The target was an RNA-binding S4 domain-containing protein from the Terrabacteria group.

Target sequence: MRVDKYLQISQLVRRRVMAQRLCDAGRIQINERRAKPAAPVAVGDVLDVNLGERRLRVRVLHLPASPREAARTAPFEILDQERTGRWP

Starting minibinder sequence: MSKEEELFELYRELKEASEKEYDPEEFRRIENRALKLARELGEENFAGVHLRYIELLFKEGPEKFSEEEYEKRVNNTLDFMMGRLYDAINE

Predicted starting complex, target first:
């Protein structure tokens, strides 16, 4: 599964176009290597996702086939989070 | 009650639930309220995905992880979900 699709289906990123932009900006890594939008994701991969004010490190647990499957399963686990902004 | 106040109440309830023995009926009540709020914000799919992980974490995490690791994972996961929903309230 393409990482840009995975990011959107798993709801790490709301829209696929934004996921593509993040990849193009070098803000997405798979196993500590910069990922192009089409880069494949596999179960067990570690993703680094830089959303600006929030940076996440996640491990891929499942590759959901649809948004409904993603809402029924846990597609990833959050290993670490850094943030420069904070909700109160 | 404002959406911000409702979100903070949900956060507090989820934190308290994380510190107790997993109770599926209690989690379902909190989950239903969180999904209702998320739906109002256009974030239902996001909340659904993350509430599934949160439930698995509460159910299995205390036995899988040390107390320190469990607390870290709970805080990271709740902060991510609540922060995204908070941002949606203030858009």
């Amino acid at each position: 599964m393409r990482v840009d699709k995975y990011l959107q289906i798993s709801q790490l990123v709301r829209r696929r176009v934004m996921a593509q932009r993040l990849c193009d900006a070098g803000r997405i890594q798979i196993n500590e290597r910069r990922a192009k939008p089409a880069a494949p994701v596999a179960v067990g991969d570690v993703l680094d996702v830089n959303l600006g004010e929030r940076r996440l490190r996640v491990r891929v647990l499942h590759l959901p086939a649809s948004p409904r499957e993603a809402a029924r399963t846990a597609p990833f686990e959050i290993l670490d989070q850094e943030r420069t902004g904070r909700w109160p | 009650m404002s959406k911000e106040e409702e979100l903070f109440e949900l956060y507090r309830e989820l934190k308290e639930a994380s510190e107790k023995e997993y109770d599926p009926e209690e989690f379902r009540r909190i989950e239903n309220r969180a999904l209702k709020l998320a739906r109002e914000l256009g974030e239902e799919n996001f909340a659904g995905v993350h509430l599934r992980y949160i439930e698995l974490l509460f159910k299995e995490g205390p036995e899988k992880f040390s107390e320190e690791e469990y607390e870290k994972r709970v805080n990271n996961t709740l902060d991510f979900m609540m922060g995204r929903l908070y941002d949606a309230i203030n858009e």

All structures and binding changes here were computed, not measured, and reflect how a structure prediction judged each variant's interface.

The first mutant, Phe80→Leu/Gly83→Lys/Arg84→Asn, was a poorer predicted binder than the starting design, which remained the baseline. All three positions lay on binder helix 4. Phe80 had rested against target Leu12, Arg54, Leu56 and Ile78, Gly83 had only grazed the target, and Arg84 had hydrogen-bonded to the backbone of target Gln11. The mutant could not be placed reliably on the target, and no single replacement could be blamed.

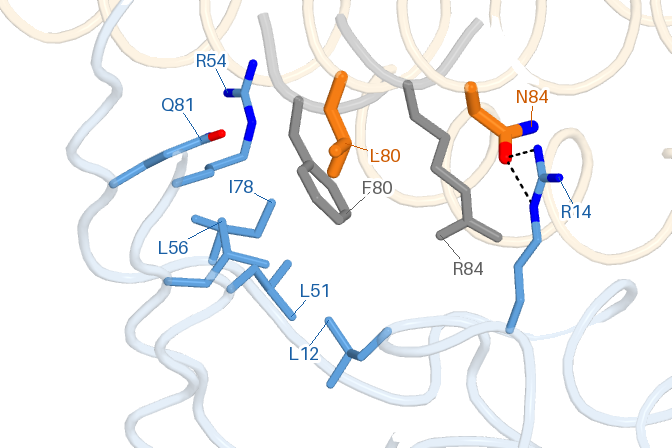
Phe80→Leu and Arg84→Asn near target Leu12, Arg14, Leu56 and Ile78, with old side chains in gray, new ones in orange and target residues in blue. Dashes in these pictures mark polar contacts in a single prediction; some don't hold up in repeat predictions, and the text doesn't count them.

With Phe80→Leu alone, predicted affinity decreased. No dependable bound structure emerged to show where the leucine went. Leucine is hydrophobic but smaller than phenylalanine, so it probably could not cover the largely nonpolar patch around target Leu12, Leu56 and Ile78 as the ring had. The baseline kept Phe80.

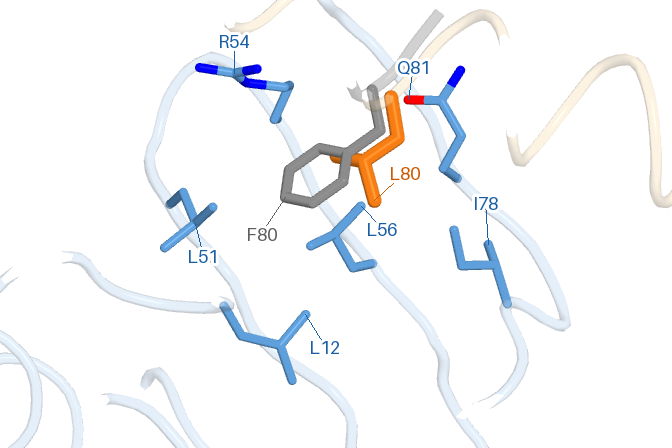
Phe80→Leu among target Leu12, Leu51, Arg54, Leu56 and Ile78.

Val49→Ala/His50→Phe/Phe80→Met was predicted to impair binding and was set aside. On binder helix 3, Val49 had contacted target Gln11, Ala70, Ala71 and Pro75, while His50 had leaned on target Phe76. Shortening the valine and removing the ring at binder position 80 may both have cost packing, but the mutant's placement was too uncertain to confirm this.

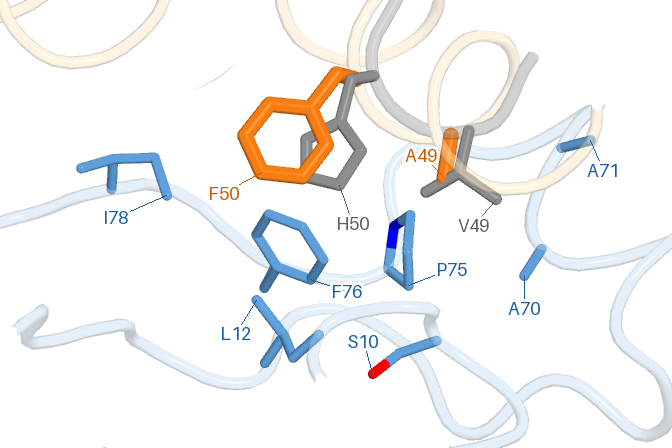
Val49→Ala and His50→Phe beside target Ala70, Ala71, Pro75 and Phe76.

Under Tyr11→Phe/Glu43→Gln/Tyr86→Asp, the modelled interface deteriorated. In the baseline, which was retained, binder Tyr11 touched target Trp87, binder Tyr86 lay against target Trp87 and Pro88, and binder Glu43 formed a salt bridge with target Arg14. Neutralizing the glutamate or trading an aromatic ring for a small acid could each explain the result, although no trustworthy complex was available to inspect.

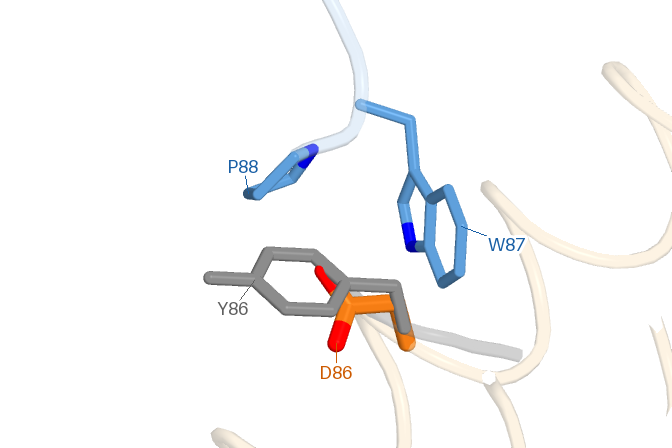
Tyr86→Asp next to target Trp87 and Pro88.

Phe8→Leu/Asn45→Gln/Glu91→Lys left predicted affinity essentially unchanged and was not carried forward. On binder helix 1, Leu8 preserved the contact with target Trp87 but lost that with Pro88. Binder Gln45 met target Gln11 as the asparagine had, and Lys91, at the binder's tip, brought a positive charge near target Arg14. Together these differences appeared to be tolerated.

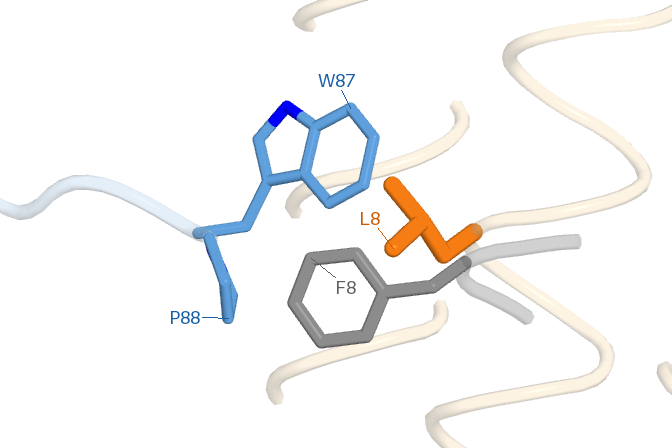
Phe8→Leu alongside target Trp87 and Pro88.

Arg52→Ser, on binder helix 3, made no appreciable difference to predicted binding, so the baseline stood. The long arginine had lain along target Ala71, Arg72 and Thr73, a stretch that serine scarcely reached. Meanwhile, binder Phe80 exchanged its contact with target Leu12 for one with Leu51. In this design, the arginine's packing seemed dispensable.

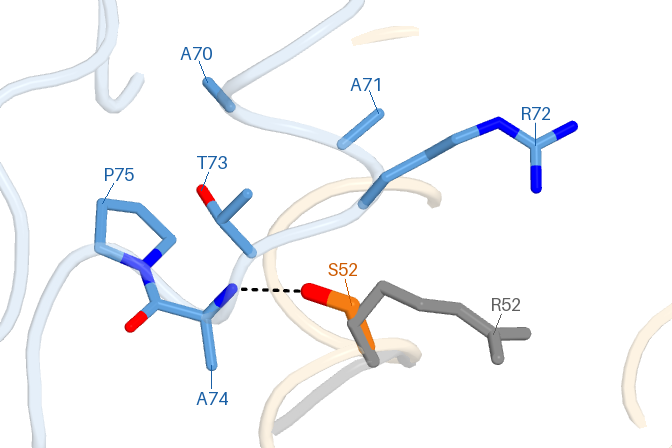
Arg52→Ser facing the target segment from Ala70 to Pro75.

With His50→Trp/Asn76→Met/Gly83→Trp, predicted affinity increased greatly, and this mutant became the baseline. Binder Trp50 kept the contact with target Phe76 and extended to Ile78. On helix 4, Met76 gave up a backbone hydrogen bond with target Gln81 but lay along target Ile78, Asp80 and Gln81. Where glycine had offered no side chain, Trp83 covered target Leu51, Glu53 and Arg54 and hydrogen-bonded to that glutamate. Binder Tyr53 also gained a hydrogen bond to the backbone of target Ile78. Greater buried surface was a likely explanation, though the credit belonged to the set as a whole.

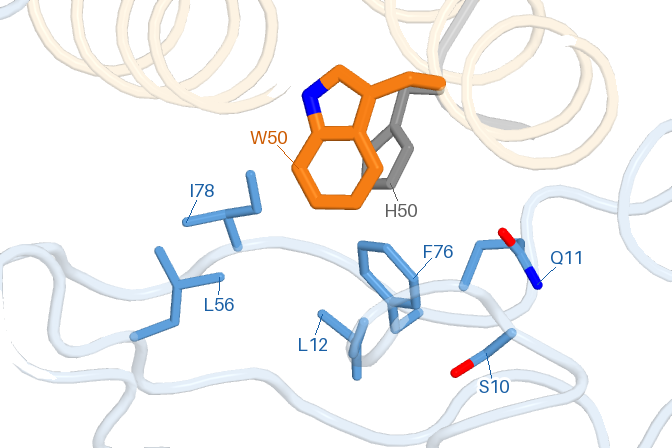
His50→Trp near target Gln11, Leu12, Phe76 and Ile78.

On this baseline, Arg52→Ser was predicted to impair binding severely and was discarded. The arginine had contacted target Ala71 and Arg72 and hydrogen-bonded to the latter's backbone, whereas serine made only glancing contact. Farther away, binder Asp79 lost its salt bridge with target Arg54 and its hydrogen bond to target Gln81. A replacement that had been neutral was now costly, perhaps because the arginine had taken on an anchoring role.

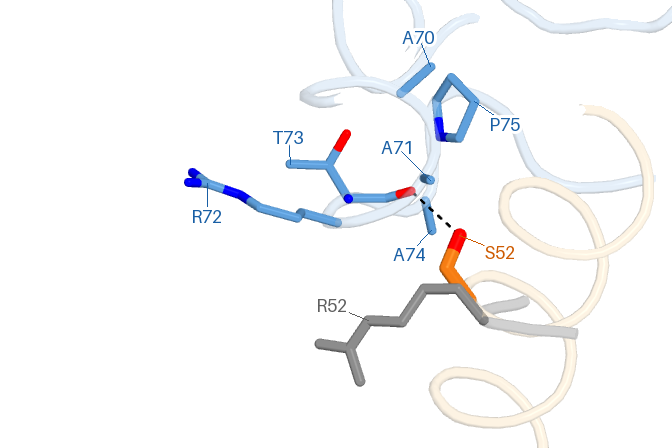
Arg52→Ser opposite target Ala71, Arg72 and Thr73.

Val49→Asn/Phe80→Tyr/Arg84→Lys gave a much poorer predicted binder, with no credible bound arrangement, and the baseline held. Asparagine put an amide where valine had met target Ala70, Ala71 and Pro75. Tyrosine added a hydroxyl to a ring that had sat by target Leu51 and Leu56, and lysine replaced the arginine bonded to the backbone of target Gln11. Burying polar groups without partners is generally costly, but these effects could not be separated.

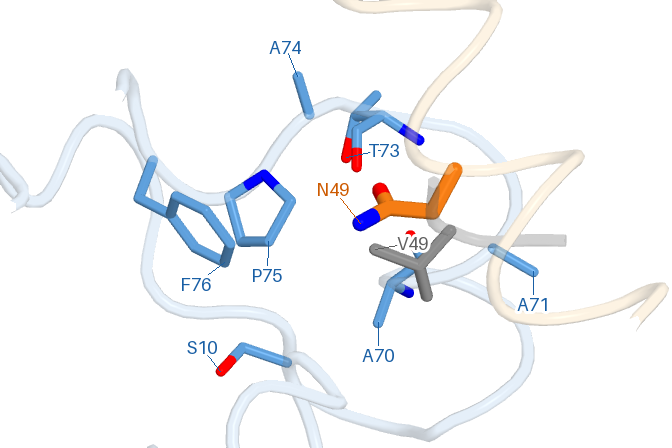
Val49→Asn amid target Ser10, Ala70, Ala71 and Pro75.

The modelled interface deteriorated sharply with Phe8→Leu/Met82→Asn/Ala88→Leu, which was not kept. Binder positions 8 and 82 still touched target Trp87, and position 88 still only brushed target Arg14, so the local contacts explained little. The losses lay elsewhere, including packing between binder Trp83 and target Glu53 and the hydrogen bond from binder Asp79 to target Gln81.

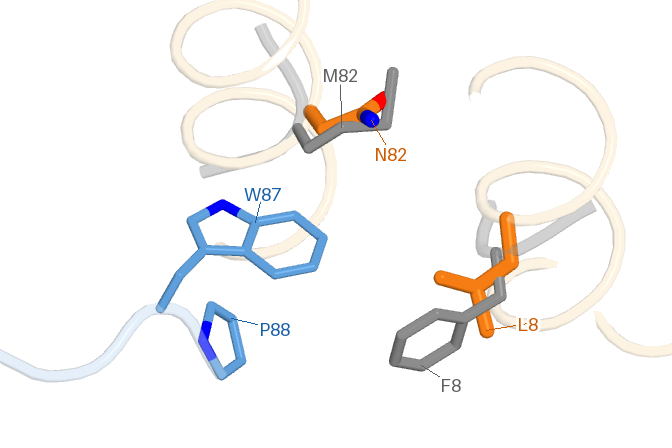
Phe8→Leu and Met82→Asn around target Trp87 and Pro88.

Arg84→Lys by itself decreased predicted affinity steeply. Despite their like charges, the arginine had rested against target Arg14 while hydrogen-bonding to the backbone of target Gln11. Lysine found no lasting partner, and the salt bridge between binder Asp87 and target Arg14 disappeared too. Since charge was conserved, the shape and hydrogen-bonding capacity of the flat guanidinium group were probably what mattered. Arg84 stayed in the baseline.

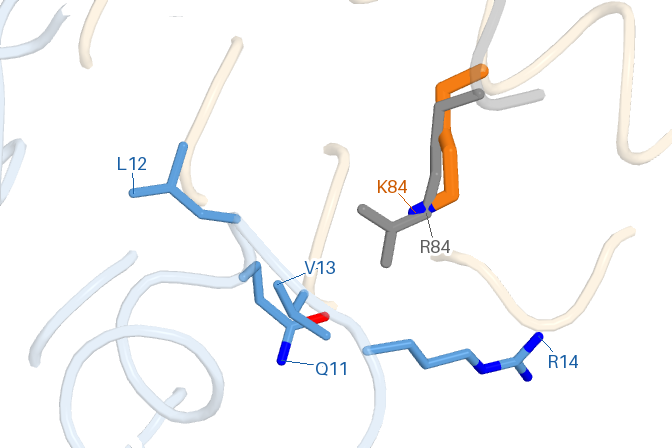
Arg84→Lys beside target Gln11, Leu12, Val13 and Arg14.

Leu7→Val/Asn45→Tyr was predicted to improve binding, and both replacements entered the baseline. On binder helix 1, valine touched target Trp87 as leucine had. On helix 3, Tyr45 retained the asparagine's contact with target Gln11, reached target Pro67 and hydrogen-bonded to the backbone of target Ile9. Binder Trp50 also gained a hydrogen bond to the backbone of target Gln11. The tyrosine's longer reach may have helped, but it was not tested alone.

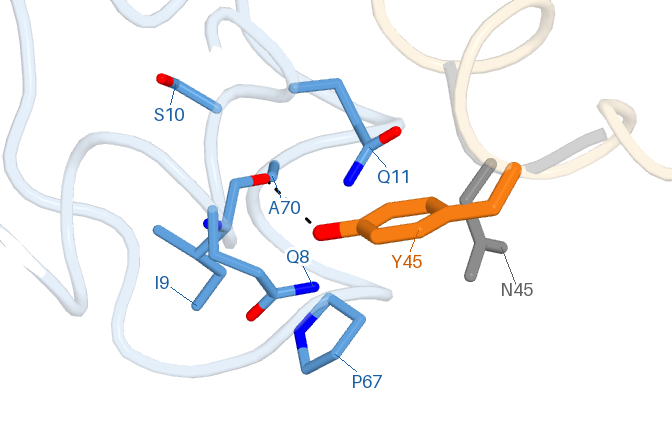
Asn45→Tyr near target Ile9, Gln11 and Pro67.

Val49→Thr produced a far poorer predicted binder, leaving the baseline as it was. Valine had touched target Ala70, while threonine hydrogen-bonded to the backbones of target Ala70 and Ala71 and contacted Pro75 and Phe76. However, binder Tyr45 and Trp50 lost their hydrogen bonds to the target backbone at Ile9 and Gln11. Satisfying the new hydroxyl may have come at the expense of its neighbours.

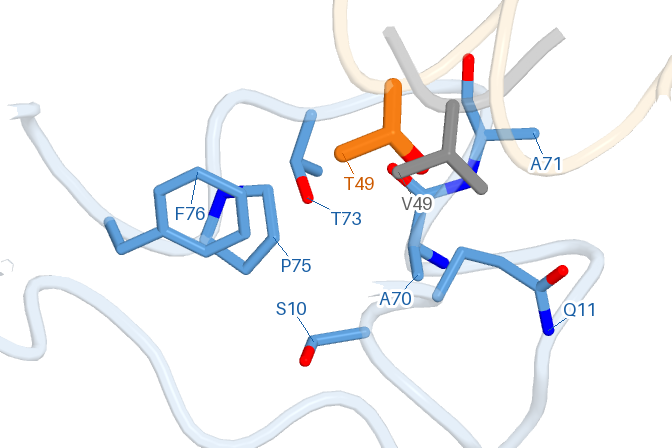
Val49→Thr among target Ala70, Ala71, Pro75 and Phe76.

Predicted affinity decreased with Arg52→Ser/Met82→Ile, and neither replacement was adopted. Serine hydrogen-bonded to the backbone of target Ala70, in place of the arginine's bond to target Arg72. Isoleucine did not maintain the methionine's contact with target Trp87, which also parted from binder Val7. A side chain branched near its backbone may have lacked the necessary reach, although either replacement could have caused the decline.

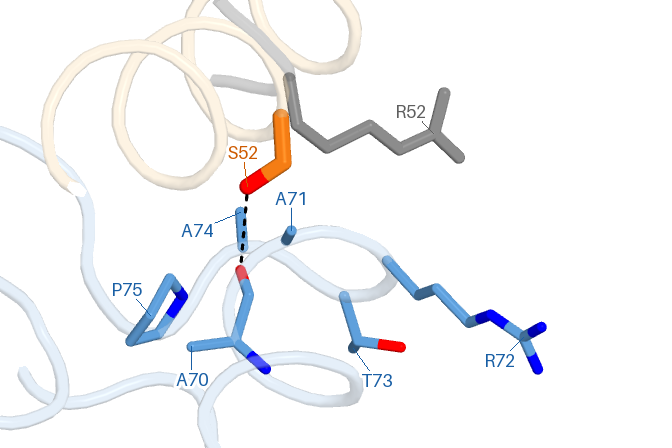
Arg52→Ser next to target Ala70, Ala71 and Arg72.

With Trp50→Gln, the modelled interface improved, giving a new baseline. Tryptophan had contacted target Leu12, Phe76 and Ile78 and bonded to the backbone of target Gln11, whereas glutamine only skimmed target Phe76 and Ile78. Nearby, binder Tyr53 gained a hydrogen bond to target Glu77, Val49 of the binder met target Phe76, and binder Tyr45 reached target Arg68 while losing its bond to Ile9. The smaller residue may have let helix 3 settle differently, but the contacts did not clearly account for the gain.

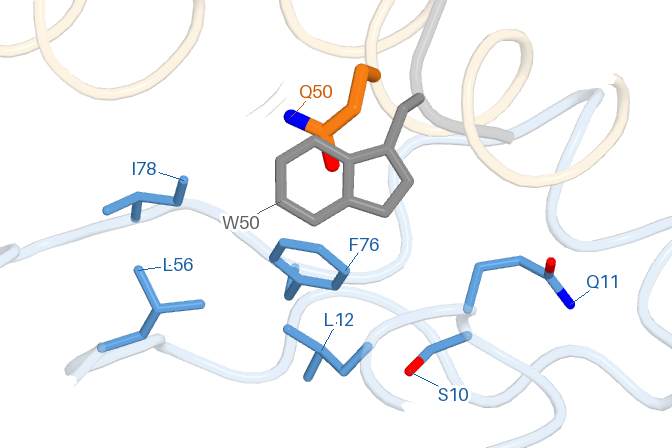
Trp50→Gln facing target Gln11, Leu12, Phe76 and Ile78.

Met82→Tyr/Tyr86→Gly was predicted to bind about as well as the baseline, which stayed in place. Binder Tyr82 took over the methionine's contact with target Trp87, while Gly86 gave up the packing on target Trp87 and Pro88. Binder Val7 and Phe8 also lost touch with that tryptophan. Either these contacts contributed little here, or the new ring and a fresh contact between binder Trp83 and target Leu51 compensated.

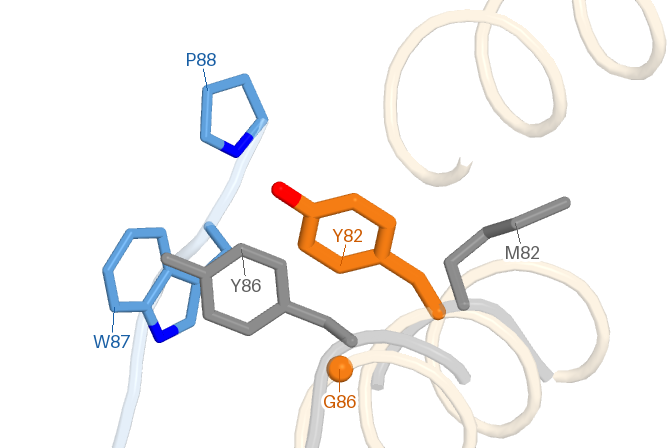
Met82→Tyr and Tyr86→Gly by target Trp87 and Pro88.

Arg73→Val/Arg84→Lys caused a large decrease in predicted affinity and was dropped. On binder helix 4, Arg73 had formed a salt bridge with target Glu77, which valine could not supply, and Arg84 had bonded to the backbone of target Gln11. The mutant's position on the target was unresolved. Because the lysine replacement had already been damaging alone, the cost of losing binder Arg73 remained unknown.

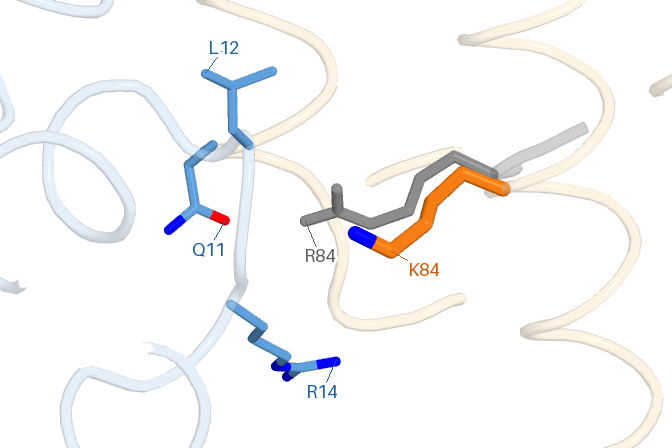
Arg84→Lys close to target Gln11, Leu12 and Arg14.

Val49→Thr, now made beside binder Gln50, increased predicted affinity and was carried forward. Threonine kept the valine's contacts with target Gln11, Ala70 and Pro75. It lost target Phe76, against which binder Gln50 and Phe80 now rested. The same replacement had been strongly unfavourable beside Trp50, so its effect depended on the neighbouring residue. Plausibly it cost less here because the hydrogen bonds it had previously disrupted were already absent.

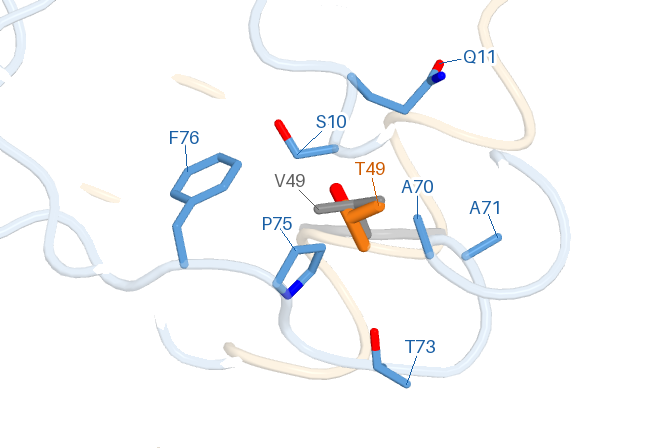
Val49→Thr near target Gln11, Ala70, Pro75 and Phe76.

That mutant was the best design overall, a far better predicted binder than the start, with a confidently modelled interface. Relative to the start it carried Leu7→Val/Asn45→Tyr/Val49→Thr/His50→Gln/Asn76→Met/Gly83→Trp.

Final sequence: MSKEEEVFELYRELKEASEKEYDPEEFRRIENRALKLARELGEEYFAGTQLRYIELLFKEGPEKFSEEEYEKRVNMTLDFMMWRLYDAINE

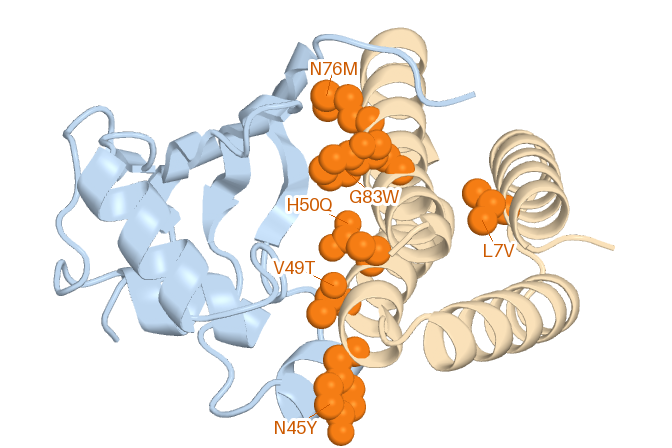
The whole final complex, with the target in pale blue, the binder in pale orange and side chains that differ from the start as orange spheres.

Against this target, the predictions favored large nonpolar side chains along binder helix 4: Phe80 on target Leu12, Leu56, Phe76 and Ile78, flanked by Met76 and Trp83, which were only tested within a set. They also favored arginine at binder position 84, bonded to the backbone of target Gln11. Complementary charges surrounded this core, with binder Glu43 and Asp87 paired to target Arg14, binder Asp79 to target Arg54 and Arg83, and binder Arg73 to target Glu77, though none was tested singly.

On binder helix 3, the preferred combination was tyrosine at 45 reaching target Pro67 and Arg68, a compact threonine at 49 with glutamine at 50, a long arginine at 52 along target Arg72, and Tyr53 bonded to target Glu77. Nonpolar and aromatic residues at binder positions 7, 8, 11, 82 and 86 enclosed target Trp87 and tolerated some variation. The clearest things to avoid in the binder were leucine at 80, lysine at 84, threonine at 49 beside tryptophan at 50, and serine at 52 once the arginine there engaged the target backbone.